Student: The target is a bacterial isoprenyl transferase: MSFSRSDAAARRAPSAGKPAARLGDVISPITGGRVPRHVAIIMDGNGRWATQRGLPRAAGHRAGTENIRRIIERFADHGVEYLTLYAFSTENWSRPEPEVRALIRLLSRFIKRELDHFRRNNIRLRLLGHIETLPDWLQRQVREAVEATAENTGLNLNVCFSYGGRDDIVTAVRRIVEAGLRPEEITEETVASFLSTAGIPDPDLIIRTAGEQRISNFLLWESAYAELYFTDTYWPDFGREDIDIALAEYGRRKRKFGGLLEEDLRALGSA

The starting design is a 70-residue minibinder: NEELERVKRQYNALFRRYLTYIDENVGGEAAERDMSEEAVRRKAETNAVLDEMEDELDYLLRRIQRLEAQ

A model of the two together, with the target as the first chain:
């Protein structure tokens, strides 16, 4: 059966190449401490932030969107090279249509309003996820902004929109099959090269705001070795000081476990 | 307190107008592809109106936050 397929089909990876596996941490010019090269954030709590204030839920989403600029700036100040934001999941499409429309409009306004800032500050924008599910006019706006910042060499801003980790893995598997790879050609490196995050190093730190302590289908493959940091602060209130605290905790964990062998960890038990 | 609630009502009213304005004036295949001088000017005017609304929303929100902290 496997020998009756078209043998002449060219195999193709979706990207030209992969980055080096894991890039090392960087040293913060602000604190002199070790900070992650790649931070990923589950931005939770926008709705609750708004409703506790008597504001519409969509206003919380706008406040959260407005917060992104100072977050980008503070991570860039520390020398963080990649910032990935979980803005809209594949599960969010099942929300009421007016809420989905509002989120789409907020994305469009964010891109329009922030593009000059990205250019002035050497920020490279990417969207990760199924951008083909967006309205055609927004797909074009997104592609133009991504292209306009593609040569920037400062902080890489990755916005996950219409993204889900399980879906991304399934899509990668389908693309591997379509490319005609043999079983022995399928390695961790191969799989990574077919994910939406191909060409982006794995996150070193994943932050989730608003008190929940779970991954919620975010970066399932890429998170395998990430430190996890959870805070009760709602996303619109998560600011520069909160970043500094999270990065200090990251540095502490790296000092504590940086030299331990697997055997030493087993001797300490399963804690 | 009465001032906090008044500012919240101002914010909510402006926010509804903002979303309506975006829905009516942003997007659409034909509008986004039109590069005529009139269409470019209209897009710039729309963006200027949105910028003003966004600045006022930010101002009102800061007032709400200051009043909440008192």
């Amino acid at each position: 059966m496997s020998f009756s397929r078209s043998d002449a089909a060219a195999r193709r990876a979706p990207s030209a190449g992969k980055p080096a596996a894991r890039l090392g941490d960087v040293i913060s010019p602000i604190t002199g401490g070790r900070v992650p090269r790649h931070v990923a954030i589950i931005m939770d709590g926008n709705g609750r932030w708004a409703t506790q204030r008597g504001l519409p839920r969509a206003a919380g989403h706008r406040a959260g969107t407005e917060n992104i600029r100072r977050i980008i700036e503070r991570f860039a100040d520390h020398g963080v090279e990649y910032l990935t934001l979980y803005a809209f999941s594949t599960e969010n499409w099942s929300r009421p249509e007016p809420e989905v429309r509002a989120l789409i409009r907020l994305l469009s306004r964010f891109i329009k309003r922030e593009l000059d800032h990205f250019r002035r500050n050497n920020i490279r924008l990417r969207l990760l996820g199924h951008i083909e599910t967006l309205p055609d006019w927004l797909q074009r706006q997104v592609r133009e902004a991504v292209e306009a910042t593609a040569e920037n060499t400062g902080l890489n801003l990755n916005v996950c929109f219409s993204y889900g980790g399980r879906d991304d893995i399934v899509t990668a598997v389908r693309r591997i099959v379509e490319a005609g790879l043999r079983p022995e050609e399928i390695t961790e490196e191969t799989v990574a090269s077919f994910l939406s995050t191909a060409g982006i190093p794995d996150p070193d730190l994943i932050i989730r705001t608003a008190g929940e302590q779970r991954i919620s289908n975010f970066l399932l493959w890429e998170s395998a070795y990430a430190e996890l940091y959870f805070t009760d602060t709602y996303w619109p209130d998560f600011g520069r000081e909160d970043i500094d605290i999270a990065l200090a905790e990251y540095g502490r964990r790296k000092r504590k476990f940086g030299g331990l062998l697997e055997e030493d960890l087993r001797a300490l038990g399963s804690a | 307190n009465e001032e906090l609630e008044r500012v919240k009502r101002q914010y909510n009213a402006l926010f509804r107008r903002y979303l309506t304005y975006i829905d009516e004036n942003v997007g659409g295949e034909a509008a986004e592809r039109d590069m005529s001088e009139e269409a470019v000017r209209r897009k710039a005017e729309t963006n200027a109106v949105l910028d003003e609304m966004e600045d006022e929303l930010d101002y009102l929100l800061r007032r709400i936050q200051r009043l909440e902290a008192q």

What is the site like?

Tutor: It is rich in arginine, including target R53, R62, R101, R105, R109 and R113, with nonpolar surface at W49, L55, P56, A58 and A59. The binder meets it mainly through helices 1 and 3. The structures and binding changes we discuss all come from computation, not lab measurement.

Student: Which way does predicted affinity move with D51W+L57W?

Tutor: It stays about level. In helix 3, binder position 51 trades a salt bridge with target R109 for packing on R109 and K112. W57 keeps the leucine's contact with target R62 and adds A58, and the pose shifts. New packing may offset the lost charge pair, but the start remains the running best.

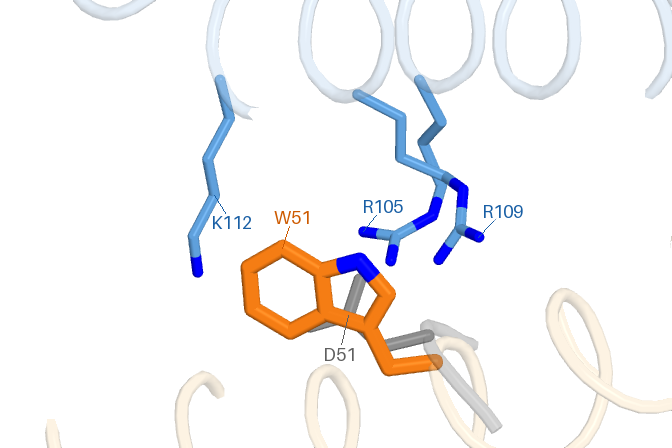
D51W near target R105, R109 and K112, with the old side chain gray, the new one orange and target residues blue. Throughout, dashed lines are the polar contacts of just the one model drawn; the text counts only contacts that most of the models share.

Student: Is E54H expected to increase affinity?

Tutor: No, a large decrease is expected. Binder E54, in helix 3, forms salt bridges with target R109 and R113. Histidine hydrogen-bonds to target R62 and E66 instead, and binder D55 loses its bridge to R113 too. A mostly neutral ring seems a poor substitute for an acid between arginines.

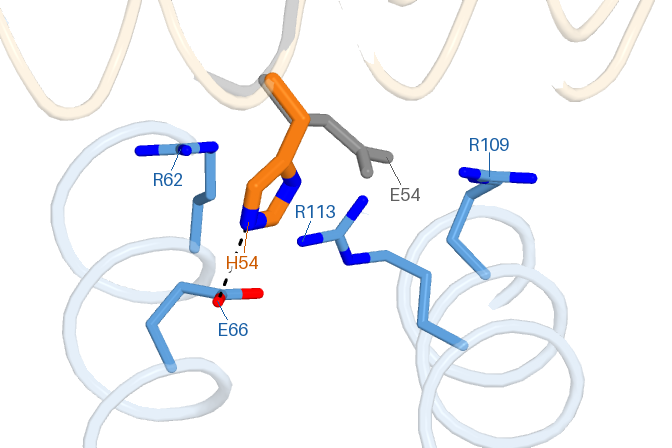
E54H with target R62, E66, R109 and R113.

Student: Is complex formation predicted to be favoured or disfavoured by D51Y+E54R?

Tutor: Strongly disfavoured, with no reliable placement of the binder. Both original acids pair with target R109, and the new arginine could repel it, but this step cannot separate the two mutations.

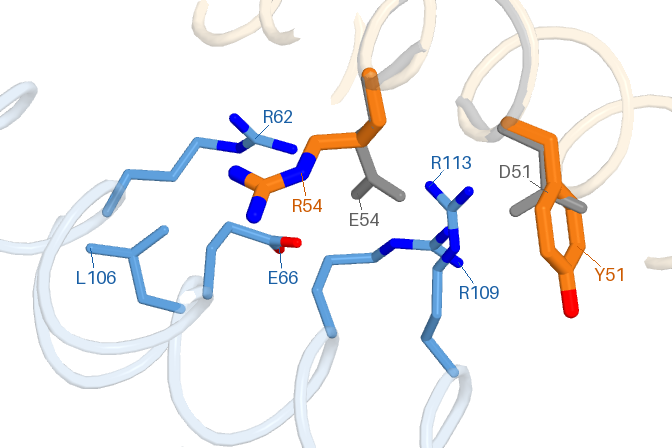
D51Y+E54R laid onto the earlier pose, near target R62, R109 and R113.

Student: Where does D51E take the predicted affinity?

Tutor: Essentially nowhere. The longer acid only grazes target R109, where aspartate makes a salt bridge. That bridge appears dispensable.

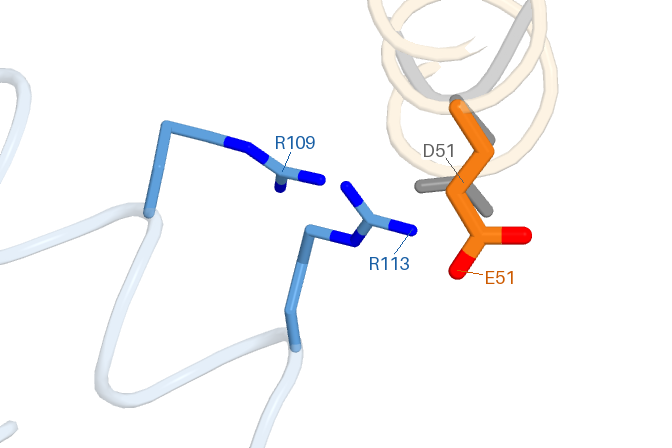
D51E with target R109 and R113.

Student: Should we expect higher affinity from E54W?

Tutor: No, much lower. Tryptophan lies against target R62, R105, L106 and R109 in a shifted pose, but both of the glutamate's salt bridges are gone. Bulk apparently cannot replace charge here.

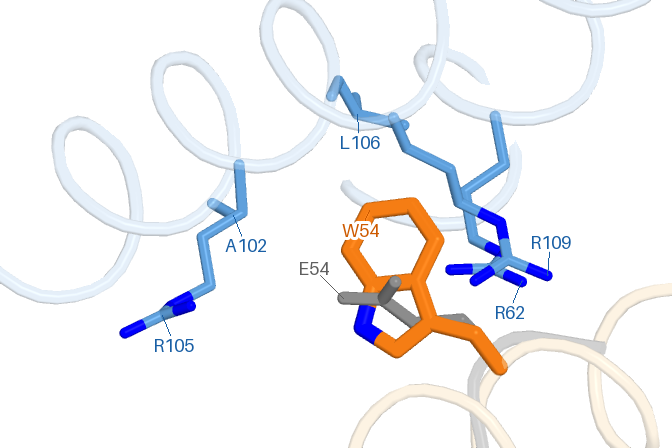
E54W with target R62, R105, L106 and R109.

Student: Does the prediction favour the complex with L50Y?

Tutor: It disfavours it. This helix 3 position rests on target R109 with either side chain. Elsewhere, binder N12 and N47 lose hydrogen bonds to target G54 and R109, and binder E32 leaves target W137. The larger ring may disturb the surrounding fit.

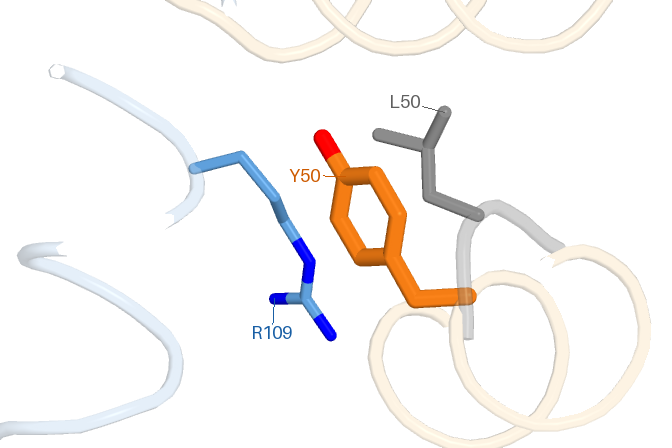
L50Y beside target R109.

Student: In which direction does computed affinity go with E54K+L61F?

Tutor: Sharply down, and the pose is too uncertain to read contacts from. Binder L61, in helix 3, normally sits against target W49. Reversing the charge at binder position 54 could explain the drop, though the phenylalanine's share is unknown.

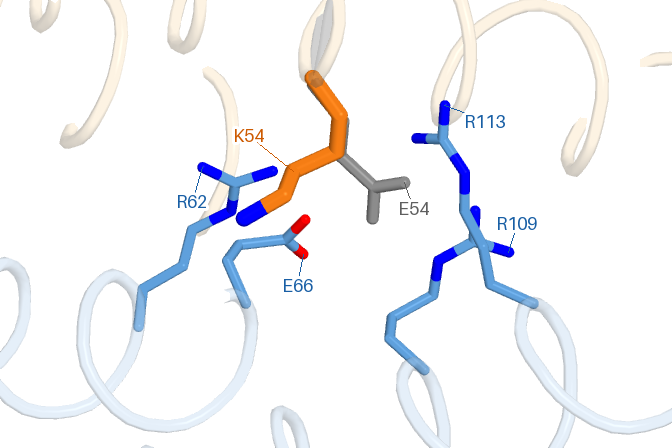
E54K laid onto the earlier pose, near target R62, E66, R109 and R113.

Student: Is a gain in affinity expected from F15L?

Tutor: No real change is expected. Binder F15, in helix 1, covers target P56, A58, A59 and R62, while leucine reaches only the two alanines. A smaller nonpolar group seems sufficient, but offers no reason to switch.

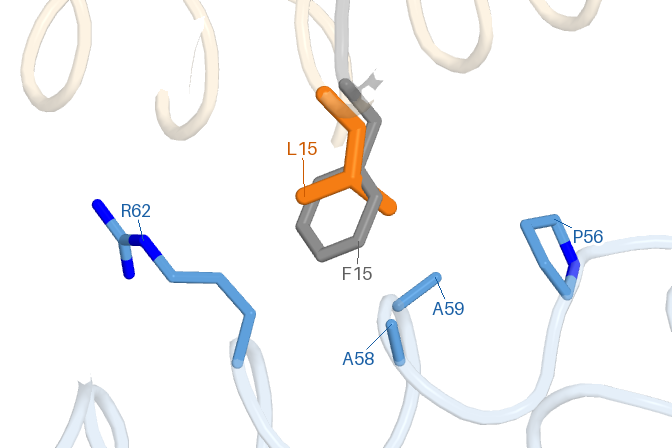
F15L with target P56, A58, A59 and R62.

Student: Does Q65E help or hinder the modelled complex?

Tutor: Neither. Binder Q65, in helix 3, just brushes target W49 and R53. Glutamate ends up near the like charge of target D237, at no evident cost. Adding an acid is not automatically useful, even on this target.

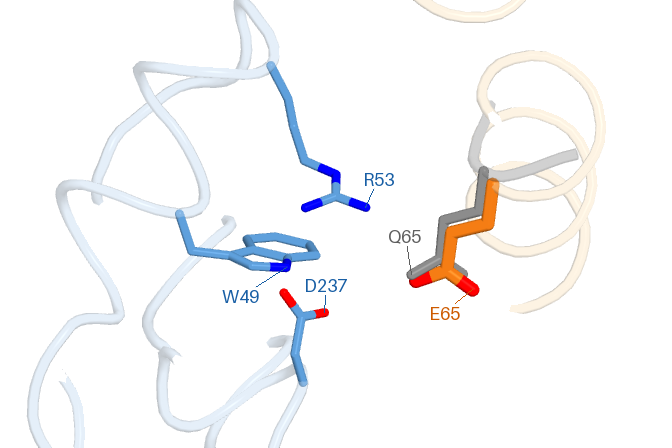
Q65E with target W49, R53 and D237.

Student: How does predicted affinity respond to N12Q?

Tutor: It falls. Both amides hydrogen-bond from helix 1 to the backbone of target G54, and glutamine also packs against target L55. More contacts appear elsewhere, so the contacts do not explain the decline.

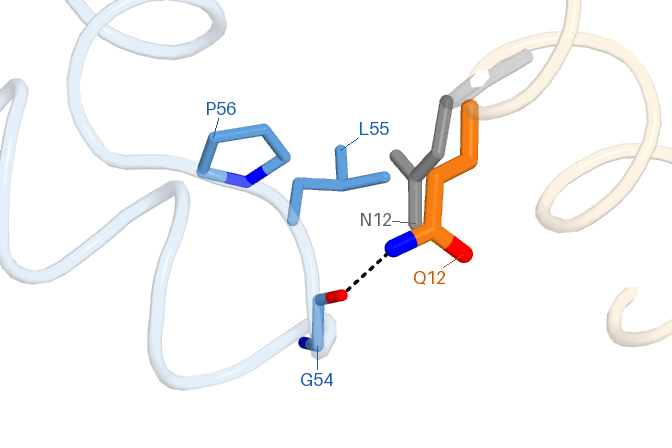
N12Q beside target G54, L55 and P56.

Student: Is L19M expected to raise affinity?

Tutor: Yes, an increase is expected. In helix 1, binder L19 hardly reaches target A58, whereas methionine settles against target A102. Binder E29 also gains packing on target W137, and binder D51 a salt bridge to target R113. The longer, flexible side chain plausibly fills space that leucine leaves open. This design becomes the running best.

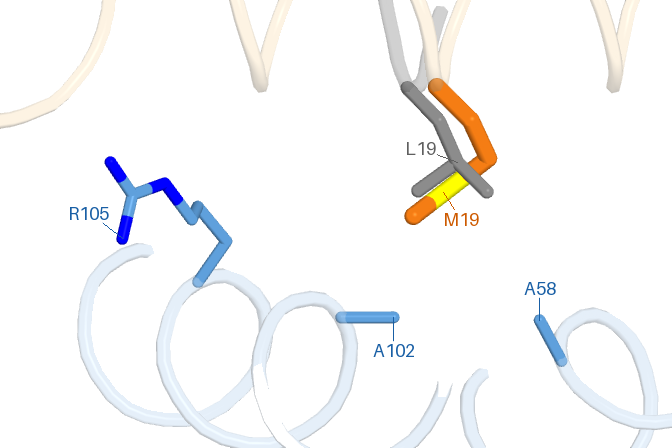
L19M with target A58, A102 and R105.

Student: On that background, is the complex predicted to be favoured or disfavoured by E29P+R66E?

Tutor: Favoured, and both mutations join L19M in the running best. Binder E29, in helix 2, has backbone hydrogen bonds to target D136 and W137 and a salt bridge to R140, but lies close to the negative charge of D136. Proline makes no lasting target contact, nor does either residue at binder position 66.

The pose shifts: binder K8, Y11 and M19 gain target L55, P56 and P98, respectively, while binder F15 and Y18 leave target R62. Relief of repulsion or a more negative binder might help, but neither mutation can be credited alone.

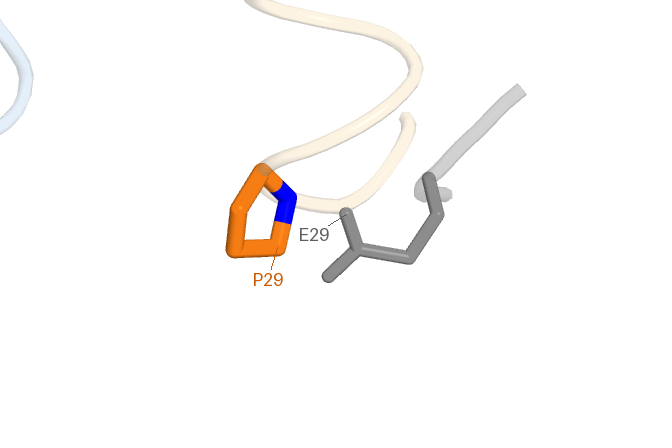
E29P, with no target residue close enough to be drawn.

Student: Which way does modelled affinity move with G28D+Q65M?

Tutor: Downward. Binder G28, in the loop after helix 1, skims target R101, and aspartate finds no stable partner. Binder position 65 switches its packing from target W49 to R53. The pose shifts, giving up the recent contacts with target L55, P56 and P98. Either mutation could be responsible.

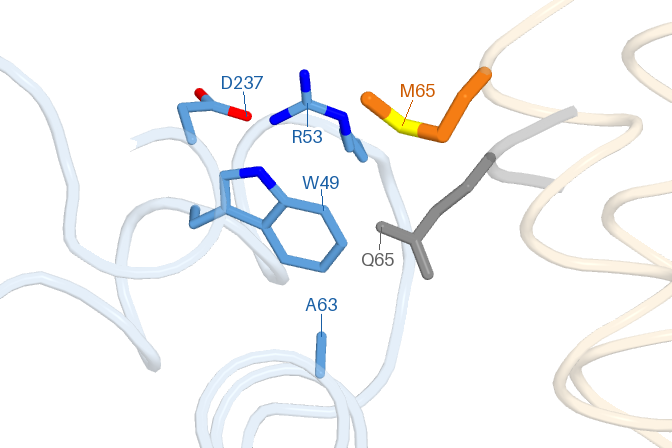
Q65M with target W49, R53, A63 and D237.

Student: Is an increase in affinity expected with Y18R+V26T?

Tutor: No, a decrease. Binder Y18 has only marginal contact with target A102 and R105, and arginine puts a like charge beside R105. In the loop, binder V26 packs against target R101 and makes a backbone hydrogen bond to it; threonine keeps neither. Binder M19 and I22 also lose target P98. Repulsion and lost packing may both contribute.

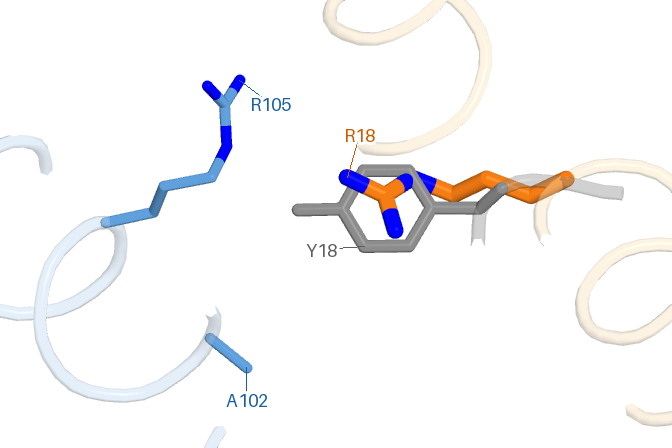
Y18R near target A102 and R105.

Student: Is complex formation computed to benefit or suffer from G27E?

Tutor: It suffers greatly. Glycine in this binder loop lightly touches target R101, and glutamate only grazes R101 and W137. Binder E32 loses target P135, and binder D58 its bridge to target R113. These changes hardly account for so large a drop; perhaps the loop needs glycine's backbone freedom.

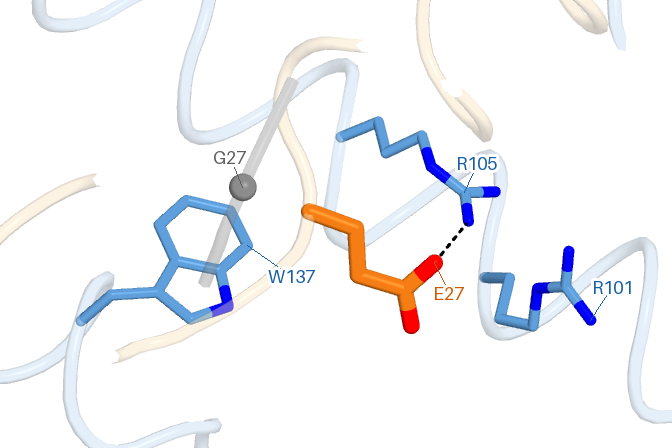
G27E with target R101, R105 and W137.

Student: What does E54R by itself do to predicted affinity?

Tutor: It lowers it steeply. In the running best, binder E54 bridges target R105 and R109. Arginine loses those bridges and lies against target E66 and the like-charged R113, in a shifted pose. As with the other replacements here, the missing negative charge is the likely cause.

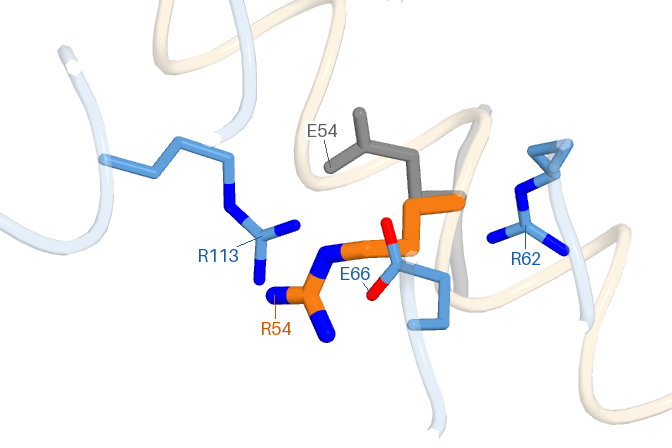
E54R with target R62, E66 and R113.

Student: Which design comes out best overall?

Tutor: The one carrying L19M+E29P+R66E. It is predicted to bind far better than the start, with a confidently modelled interface.

Its sequence is: NEELERVKRQYNALFRRYMTYIDENVGGPAAERDMSEEAVRRKAETNAVLDEMEDELDYLLRRIQELEAQ

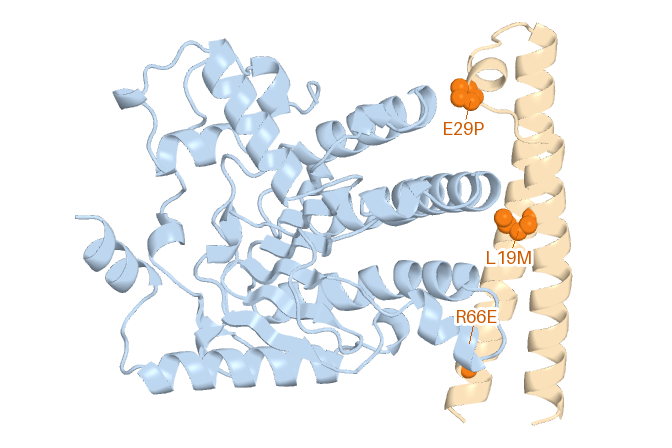
The final complex, with the target pale blue, the binder pale orange and side chains that differ from the start as orange spheres.

Student: So what does this target want from a binder?

Tutor: The predictions favour acids on helix 3 facing the target's arginines, above all binder E54, which pairs with target R105 and R109. Binder D51, D55 and D58 extend that network, though position 51 is tolerant, and binder E68 pairs with target R53.

They also favour well-fitted nonpolar packing. Binder Y11 and F15 cover the patch around target P56, with leucine acceptable at 15. Binder M19, I22 and V26 line the target stretch from P98 to A102, and binder L61 meets target W49. Asparagine is preferred to glutamine at binder position 12, leucine to tyrosine at 50, and glycine to glutamate at 27. P29 and E66 in the binder are supported only as a pair.

The predictions argue against removing the acid at binder position 54 and, less firmly, against placing positive charge beside the target's arginines or altering the loop after helix 1. Extra bulk or extra contacts alone do not promise a better design.